# An antibody against a helix-turn-helix protein

The surface this antibody covers spans several helices and nearby loops, with hydrophobic side chains on one side and arginines on the other. It belongs to a helix-turn-helix domain-containing protein from Enterobacteriaceae.

Target sequence: MRDLDPVLITRADIQNMLGGISRTTFYRMRQRWKREGTPFPEPVNDIMPPKGGTLYRHKEVMAFFKAKGYL

Starting antibody Fv: VH: QVQLVQSGAEVKKPGSSVKVSCKASGYTSTRFLESWVRQAPGQGLEYLGIILRVLGFENYNEKFKGRVTITADKSTSTAYMELSSLRSEDTAVYYCARSPLFGGNPDGLFAVWGQGTMVTVSS VL: DVVMTQSPLSLPVTLGQPASISCRSSQSLLDDDNDTYLYWFQQRPGQSPRRLIYKVSNRDSGVPDRFSGSGSGTDFTLKISRVEAEDVGVYYCMQDLELPLTFGQGTKLEIK

Predicted complex (target, then binder):
């Protein structure tokens, strides 16, 4: 059991934060946020994407959700 | 912990509408993803739609195009699924299910289920 | 829509023996982040469905360890190592890769 705040989180982690939404729902939400002028944070684009998936900066994601009033 | 209680069984005529409620006990929050599925007698499960009220998002199965609407009461933890233009093929048990937002546990989709509401459509 | 096909549809099992249920999807459930969106549900007679397993192999809290899930891509299996009387019911696989969410037809497990 861990309560640490990881620096990086996956797309799946974000989907779970939002109630376990599908990949398609998360995609549609990101498109809506872009149209609203408040795009979702960009994934980490380092040396190459991890084979385990797309990673995001946890602090950026949480700041986005706070700014939207979802928290 | 969270208990979902649905409204009671309904008998409806073709062409009418039905509105099924789903209420979480002890909560007034809108911080859930709510899903609706149905199960016709002797059949499997079928997706109706989802609502994510805090985010202002909803999606409906296009099979039911325009006939399904999911709404939530702002002041309570009650949500509603309305199915219009009922047909005999809509006879089924209707289930709500919820999963918490930002819950801190890996409680994904369909974490908690209501008891089901039988809707019978007959002449 | 992603079509989910289960086999067998009826599964009589002797108490204490293993059971195996197959689920096949019409397209890979693996996404480009290497997550696989396959879920298993149990519905006991007269009850609401209950989630057993999420993302192929992760048991939910309170699910006995005699239940296990495996598979990849388009082919998935739910196994019960030793069937107990309480395991009677219908088992459904479901995909959550794309909307609409779709379920398999169900596999009815019975004690013979």

Nothing here is measured in a laboratory: every structure and outcome is a computed prediction. Antibody residues are marked heavy or light and numbered sequentially along each chain; all other residues are the target's. Each trial alters the parent, the best design so far, and only an improvement replaces it.

## Heavy CDR1, heavy CDR2 and the light loops

What is the binding verdict on heavy Gly56→Thr / light Asp96→Gln / light Glu98→Arg?

Result: Unfavorable, with weaker predicted binding. In the parent, the heavy Gly56 backbone hydrogen-bonds to target Arg32, light Asp96 rests against Ser22, and light Glu98 grazes Thr24. The variant cannot be placed reliably, so the cause remains open.

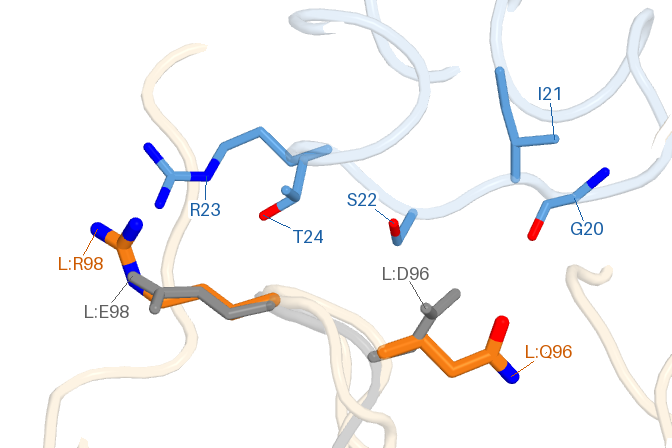
Light Asp96→Gln / light Glu98→Arg are overlaid on the parent's pose near target Ser22, Arg23 and Thr24, with old side chains gray, new ones orange and target residues blue. The close-ups each come from a single predicted structure, whose polar contacts are dashed; the discussion ignores those that don't recur across predictions.

Does heavy Leu55→Val / light Asp96→Thr favor binding or disfavor it?

Result: The prediction disfavors it. Heavy Leu55 normally nestles against target Leu18, Met29 and Tyr70. The shorter valine may not reach this hydrophobic patch, though the variant's pose is uncertain and the light substitution could also contribute.

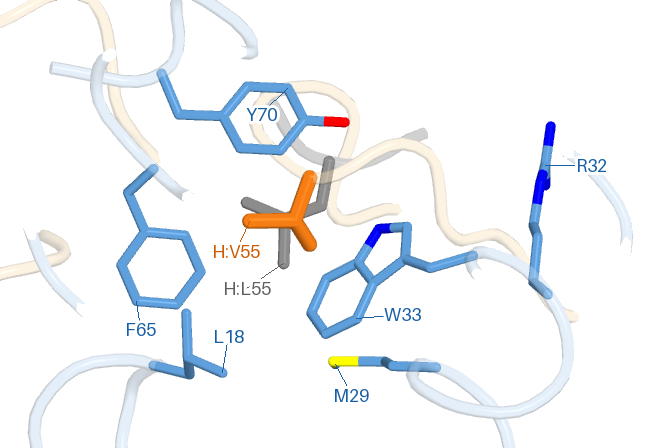
Heavy Leu55→Val is shown with target Leu18, Met29, Arg32 and Tyr70.

Were the antibody to carry heavy Arg31→Lys / light Leu97→Phe, how would it fare?

Result: Likely better than the parent, and both substitutions are kept. Heavy Arg31 hydrogen-bonds to the backbone of target Leu71, whereas lysine reaches the backbones of both Tyr70 and Leu71. Light Phe97 retains the backbone bond to Thr24 and adds contact with Arg23, whose flat charged group suits an aromatic neighbor. Either change could explain the gain.

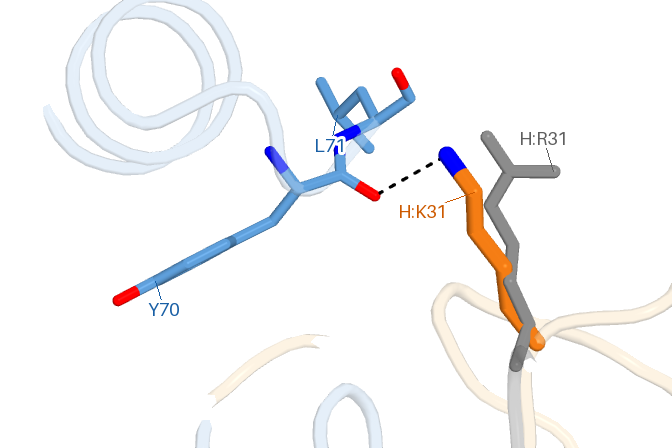
Heavy Arg31→Lys is shown with target Tyr70 and Leu71.

What is the verdict on heavy Leu55→His / light Asp35→Ser?

Result: Unfavorable, with much weaker predicted binding. Histidine gives up leucine's contacts with target Leu18 and Tyr70, lying instead against Met29, Arg32 and Trp33. A polar ring may suit the hydrophobic patch poorly. Light position 35 still only brushes Ala12, but nearby light Asp33 loses its hydrogen bonds to Thr54.

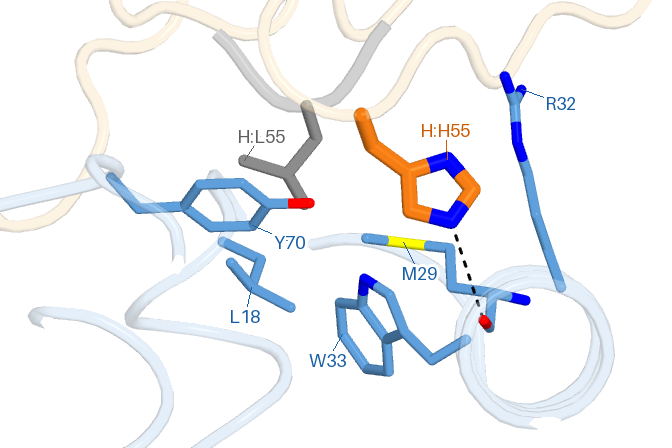
Heavy Leu55→His is shown with target Leu18, Met29, Arg32, Trp33 and Tyr70.

## Around the hydrophobic patch

Does heavy Phe57→Leu / heavy Phe102→Leu / light Leu99→Lys help binding or hinder it?

Result: It is predicted to hinder it greatly. In the parent, heavy Phe57 covers target Thr25 and Met29, while heavy Phe102 sits among Leu18, Phe65, Tyr70 and Leu71. No dependable pose emerges. Losing two rings could be costly, as could placing lysine near target Arg28.

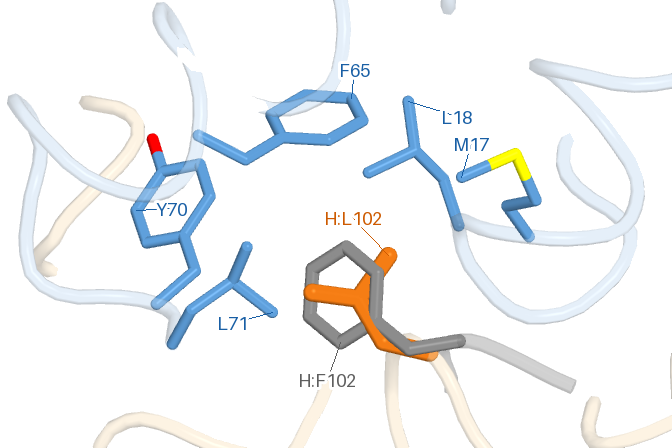
Heavy Phe102→Leu is shown with target Leu18, Phe65, Tyr70 and Leu71.

How would the antibody fare with heavy Ser29→Asp / heavy Glu34→Ile / heavy Val54→Leu?

Result: Likely far worse than the parent. Of the original residues, only heavy Val54 steadily touches the target, at Tyr70. Leucine might crowd that contact, or the other substitutions might reshape heavy CDR1, but the modelled complex is too uncertain to tell.

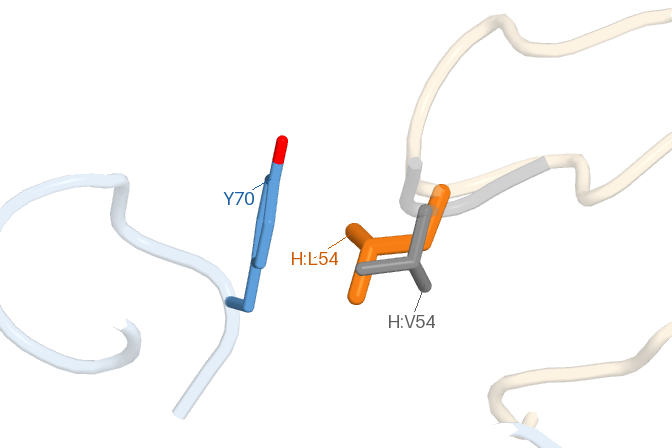
Heavy Val54→Leu is shown with target Tyr70.

What is the binding verdict on heavy Phe102→Met / light Tyr37→Glu?

Result: Unfavorable, with far weaker binding expected. One ring leaves the hydrophobic patch, and the other, light Tyr37, leaves target Arg23. Flexible methionine may be a poor stand-in for flat phenylalanine, although there is no trustworthy pose to check.

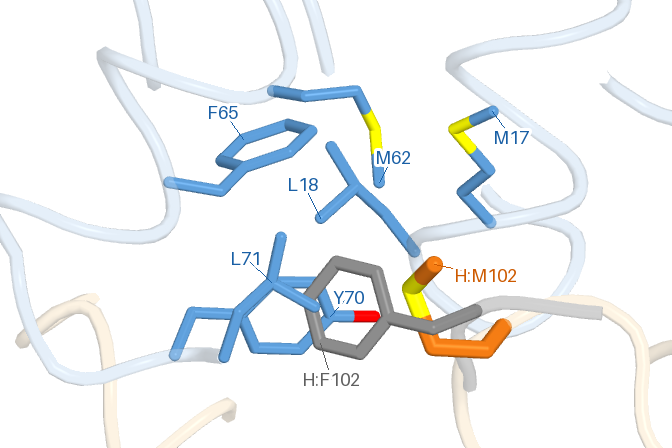
Heavy Phe102→Met is shown with target Met17, Leu18, Phe65 and Tyr70.

Does heavy Leu52→Lys / heavy Asp107→Met favor binding or disfavor it?

Result: The prediction strongly disfavors it. Heavy Leu52 only skims target Leu18 and Ile21, and heavy Asp107 skims Asn16. These faint contacts explain little, and the variant's placement is unresolved. Burying a charge beside hydrophobic residues is one possible cost.

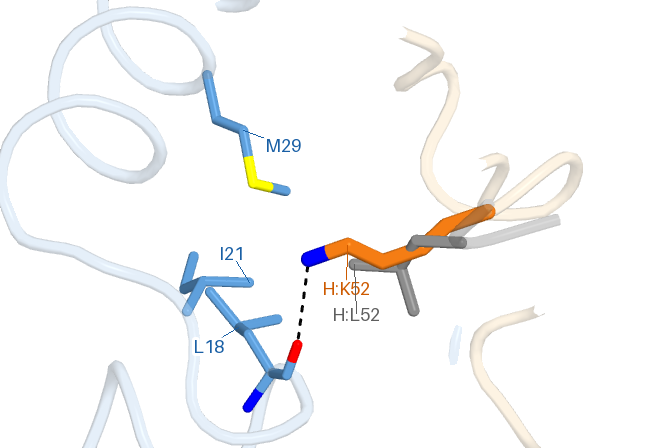
Heavy Leu52→Lys is shown with target Leu18, Ile21 and Met29.

Were it to carry heavy Leu52→Ile / heavy Phe102→Val / light Leu99→Thr, how would the antibody compare?

Result: Likely far worse than the parent. Again no reliable pose emerges, and valine is probably too small to span the phenylalanine's site. All three replacements of heavy Phe102 accompany large losses, suggesting that the ring matters, though none is tested alone.

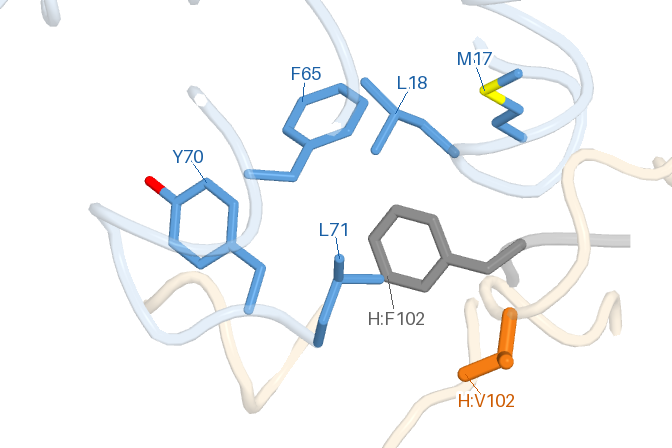
Heavy Phe102→Val is overlaid on the parent's pose near target Leu18, Phe65 and Tyr70.

## The arginine face and the central loop

What is the verdict on light Asp32→Glu / light Phe97→Glu?

Result: Favorable, with stronger predicted binding, so both enter the parent. Light Asp32 has no steady contact, but glutamate, one carbon longer, forms a salt bridge with target Arg23. Light Glu97 trades ring packing for another salt bridge to that arginine and keeps the backbone bond to Thr24. Charge pairing plausibly explains the gain.

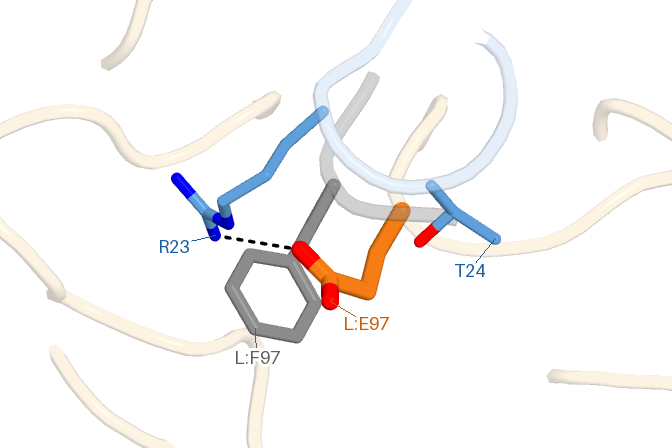
Light Phe97→Glu is shown with target Arg23 and Thr24.

Does heavy Leu33→Met / light Asp35→Trp help binding or hinder it?

Result: It is predicted to hinder it. Methionine touches target Gly19 as leucine does. Tryptophan turns a glancing contact into packing against Thr10, Ala12 and Gly52, but light Tyr37 loses its hold on Ser22 and Arg23. A bulky residue may gain contacts at a neighbor's expense.

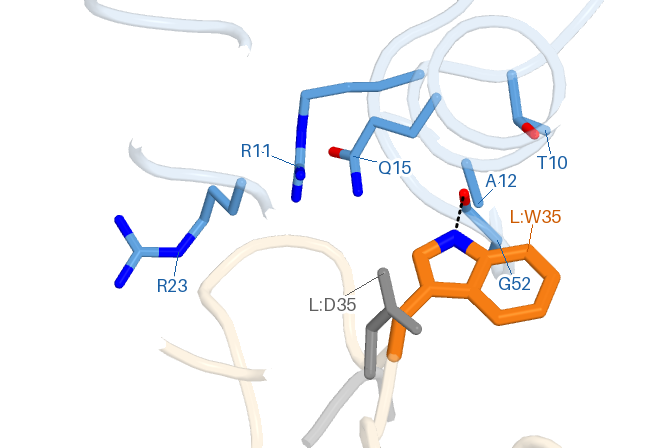
Light Asp35→Trp is shown with target Arg11, Ala12 and Gly52.

How would the antibody fare with heavy Leu33→Ile / light Asn34→Ser?

Result: Likely far worse than the parent. Isoleucine still meets target Gly19, and light position 34 remains peripheral. However, heavy Ser99 loses its hydrogen bond and packing with Gly19, and heavy Phe102 its packing with Met17. The damage may therefore be indirect.

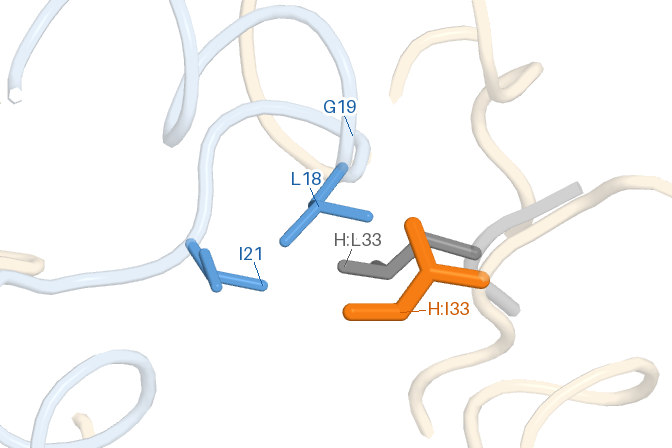
Heavy Leu33→Ile is shown with target Leu18, Gly19 and Ile21.

What is the binding verdict on heavy Leu101→His / light Asp35→Gln?

Result: Indifferent, with no real change predicted, so the parent stays. Histidine drops leucine's contact with target Leu18, and heavy Leu55 slips from Leu18, Met29 and Arg32. Glutamine meanwhile settles against Ala12 and hydrogen-bonds to Gln15. Gains and losses may cancel.

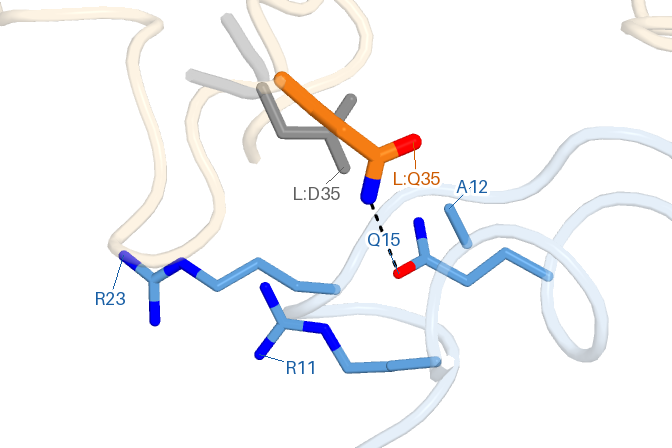
Light Asp35→Gln is shown with target Ala12 and Gln15.

Does heavy Lys31→Leu / light Glu97→Asn favor binding or disfavor it?

Result: The prediction strongly disfavors it. Leucine's side chain cannot make lysine's hydrogen bonds to the backbones of target Tyr70 and Leu71. Neutral asparagine keeps the backbone bond to Thr24 but forfeits the Arg23 salt bridge. Either loss could matter.

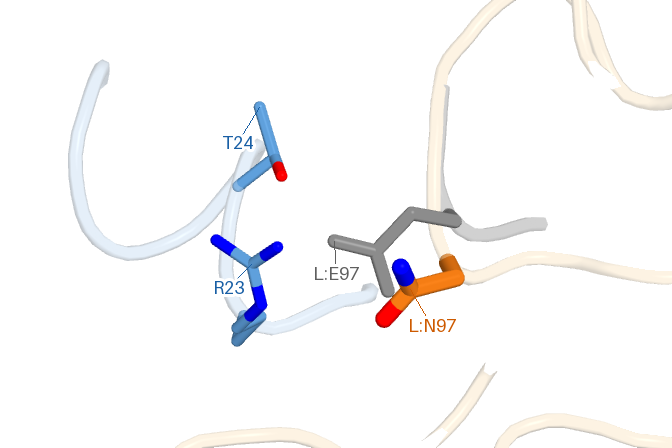
Light Glu97→Asn is shown with target Arg23 and Thr24.

Were it to carry light Asp96→Asn / light Glu97→Phe / light Glu98→Thr, how would the antibody compare?

Result: Likely better than the parent, and all three are kept. Two acids that scarcely meet the target become neutral hydrogen-bonding partners: light Asn96 bonds to the Gly20 backbone, and light Thr98 to Thr24. Light Phe97 surrenders the salt bridge but lies against Arg23 and pairs backbones with Arg23 and Thr24. Together, these contacts appear to outweigh the lost charge.

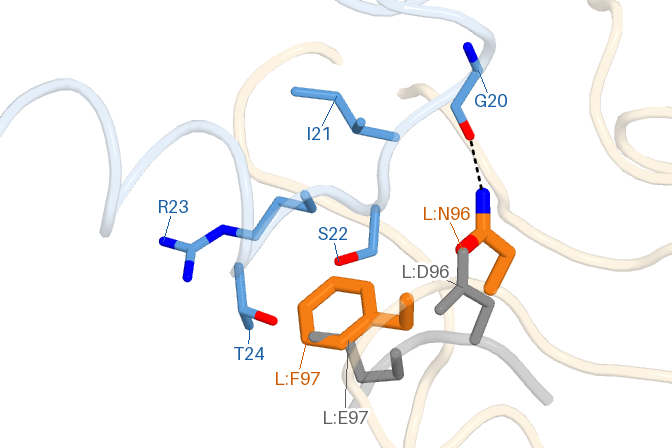
Light Asp96→Asn / light Glu97→Phe are shown with target Gly20, Ser22, Arg23 and Thr24.

What is the verdict on heavy Pro100→Gly / light Asp33→Glu?

Result: Unfavorable, with weaker binding expected. Glutamate preserves aspartate's contacts with target Arg11, Gly53 and Thr54, and glycine, like proline, grazes Gly19. Elsewhere, heavy Leu33 loses Ile21 and heavy Phe102 loses its packing with Met17. Removing proline may loosen the loop, but the local contacts do not explain the outcome.

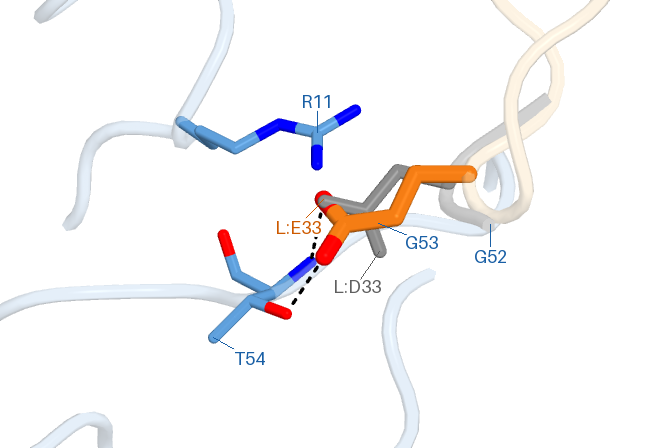
Light Asp33→Glu is shown with target Arg11, Gly53 and Thr54.

## The edge of heavy CDR2

Does heavy Gly56→Ile / heavy Phe57→Tyr help binding or hinder it?

Result: Neither, the prediction suggests, and the parent stays. The bond to target Arg32 comes from the backbone, which isoleucine also supplies, and tyrosine preserves the ring against Thr25 and Met29.

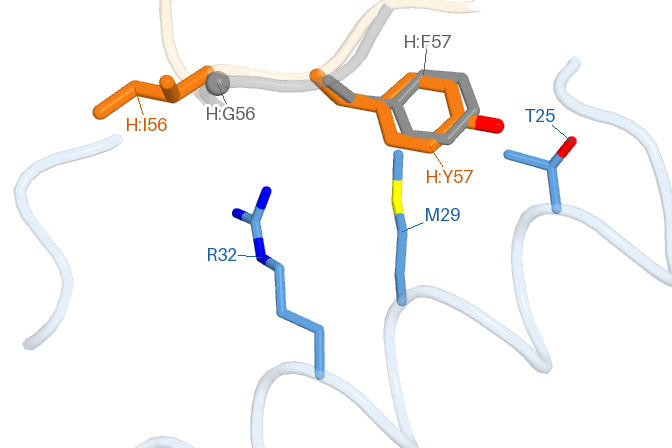
Heavy Gly56→Ile / heavy Phe57→Tyr are shown with target Thr25, Met29 and Arg32.

## The whole interface

The best design carries heavy Arg31→Lys / light Asp32→Glu / light Asp96→Asn / light Leu97→Phe / light Glu98→Thr. It is predicted to be far better than the start, with a confidently modelled interface.

Final sequence: VH: QVQLVQSGAEVKKPGSSVKVSCKASGYTSTKFLESWVRQAPGQGLEYLGIILRVLGFENYNEKFKGRVTITADKSTSTAYMELSSLRSEDTAVYYCARSPLFGGNPDGLFAVWGQGTMVTVSS VL: DVVMTQSPLSLPVTLGQPASISCRSSQSLLDEDNDTYLYWFQQRPGQSPRRLIYKVSNRDSGVPDRFSGSGSGTDFTLKISRVEAEDVGVYYCMQNFTLPLTFGQGTKLEIK

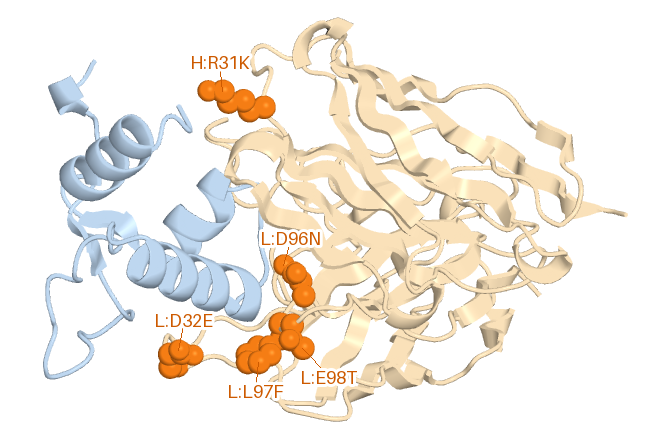
The final complex shows the target in pale blue and the antibody in pale orange, with side chains that differ from the start as orange spheres.

What, then, does this target want? Around its Leu18, Met29, Phe65 and Tyr70, the predictions favor hydrophobic cover from heavy Leu55 and heavy Phe102, with heavy Lys31 donating hydrogen bonds to the target's exposed backbone. Either phenylalanine or tyrosine appears acceptable at heavy 57.

Facing target Arg11 and Arg23, they favor acids at light 31, 32, 33 and 35. Light 97 does best when it engages Arg23, by ring or by charge, and the preferred combination is phenylalanine flanked by neutral asparagine and threonine.

Since substitutions always come in groups, individual blame is inferred. Still, the predictions argue against removing the ring at heavy 102, shortening heavy 55 or making it polar, putting a charge at heavy 52, and replacing leucine at heavy 33.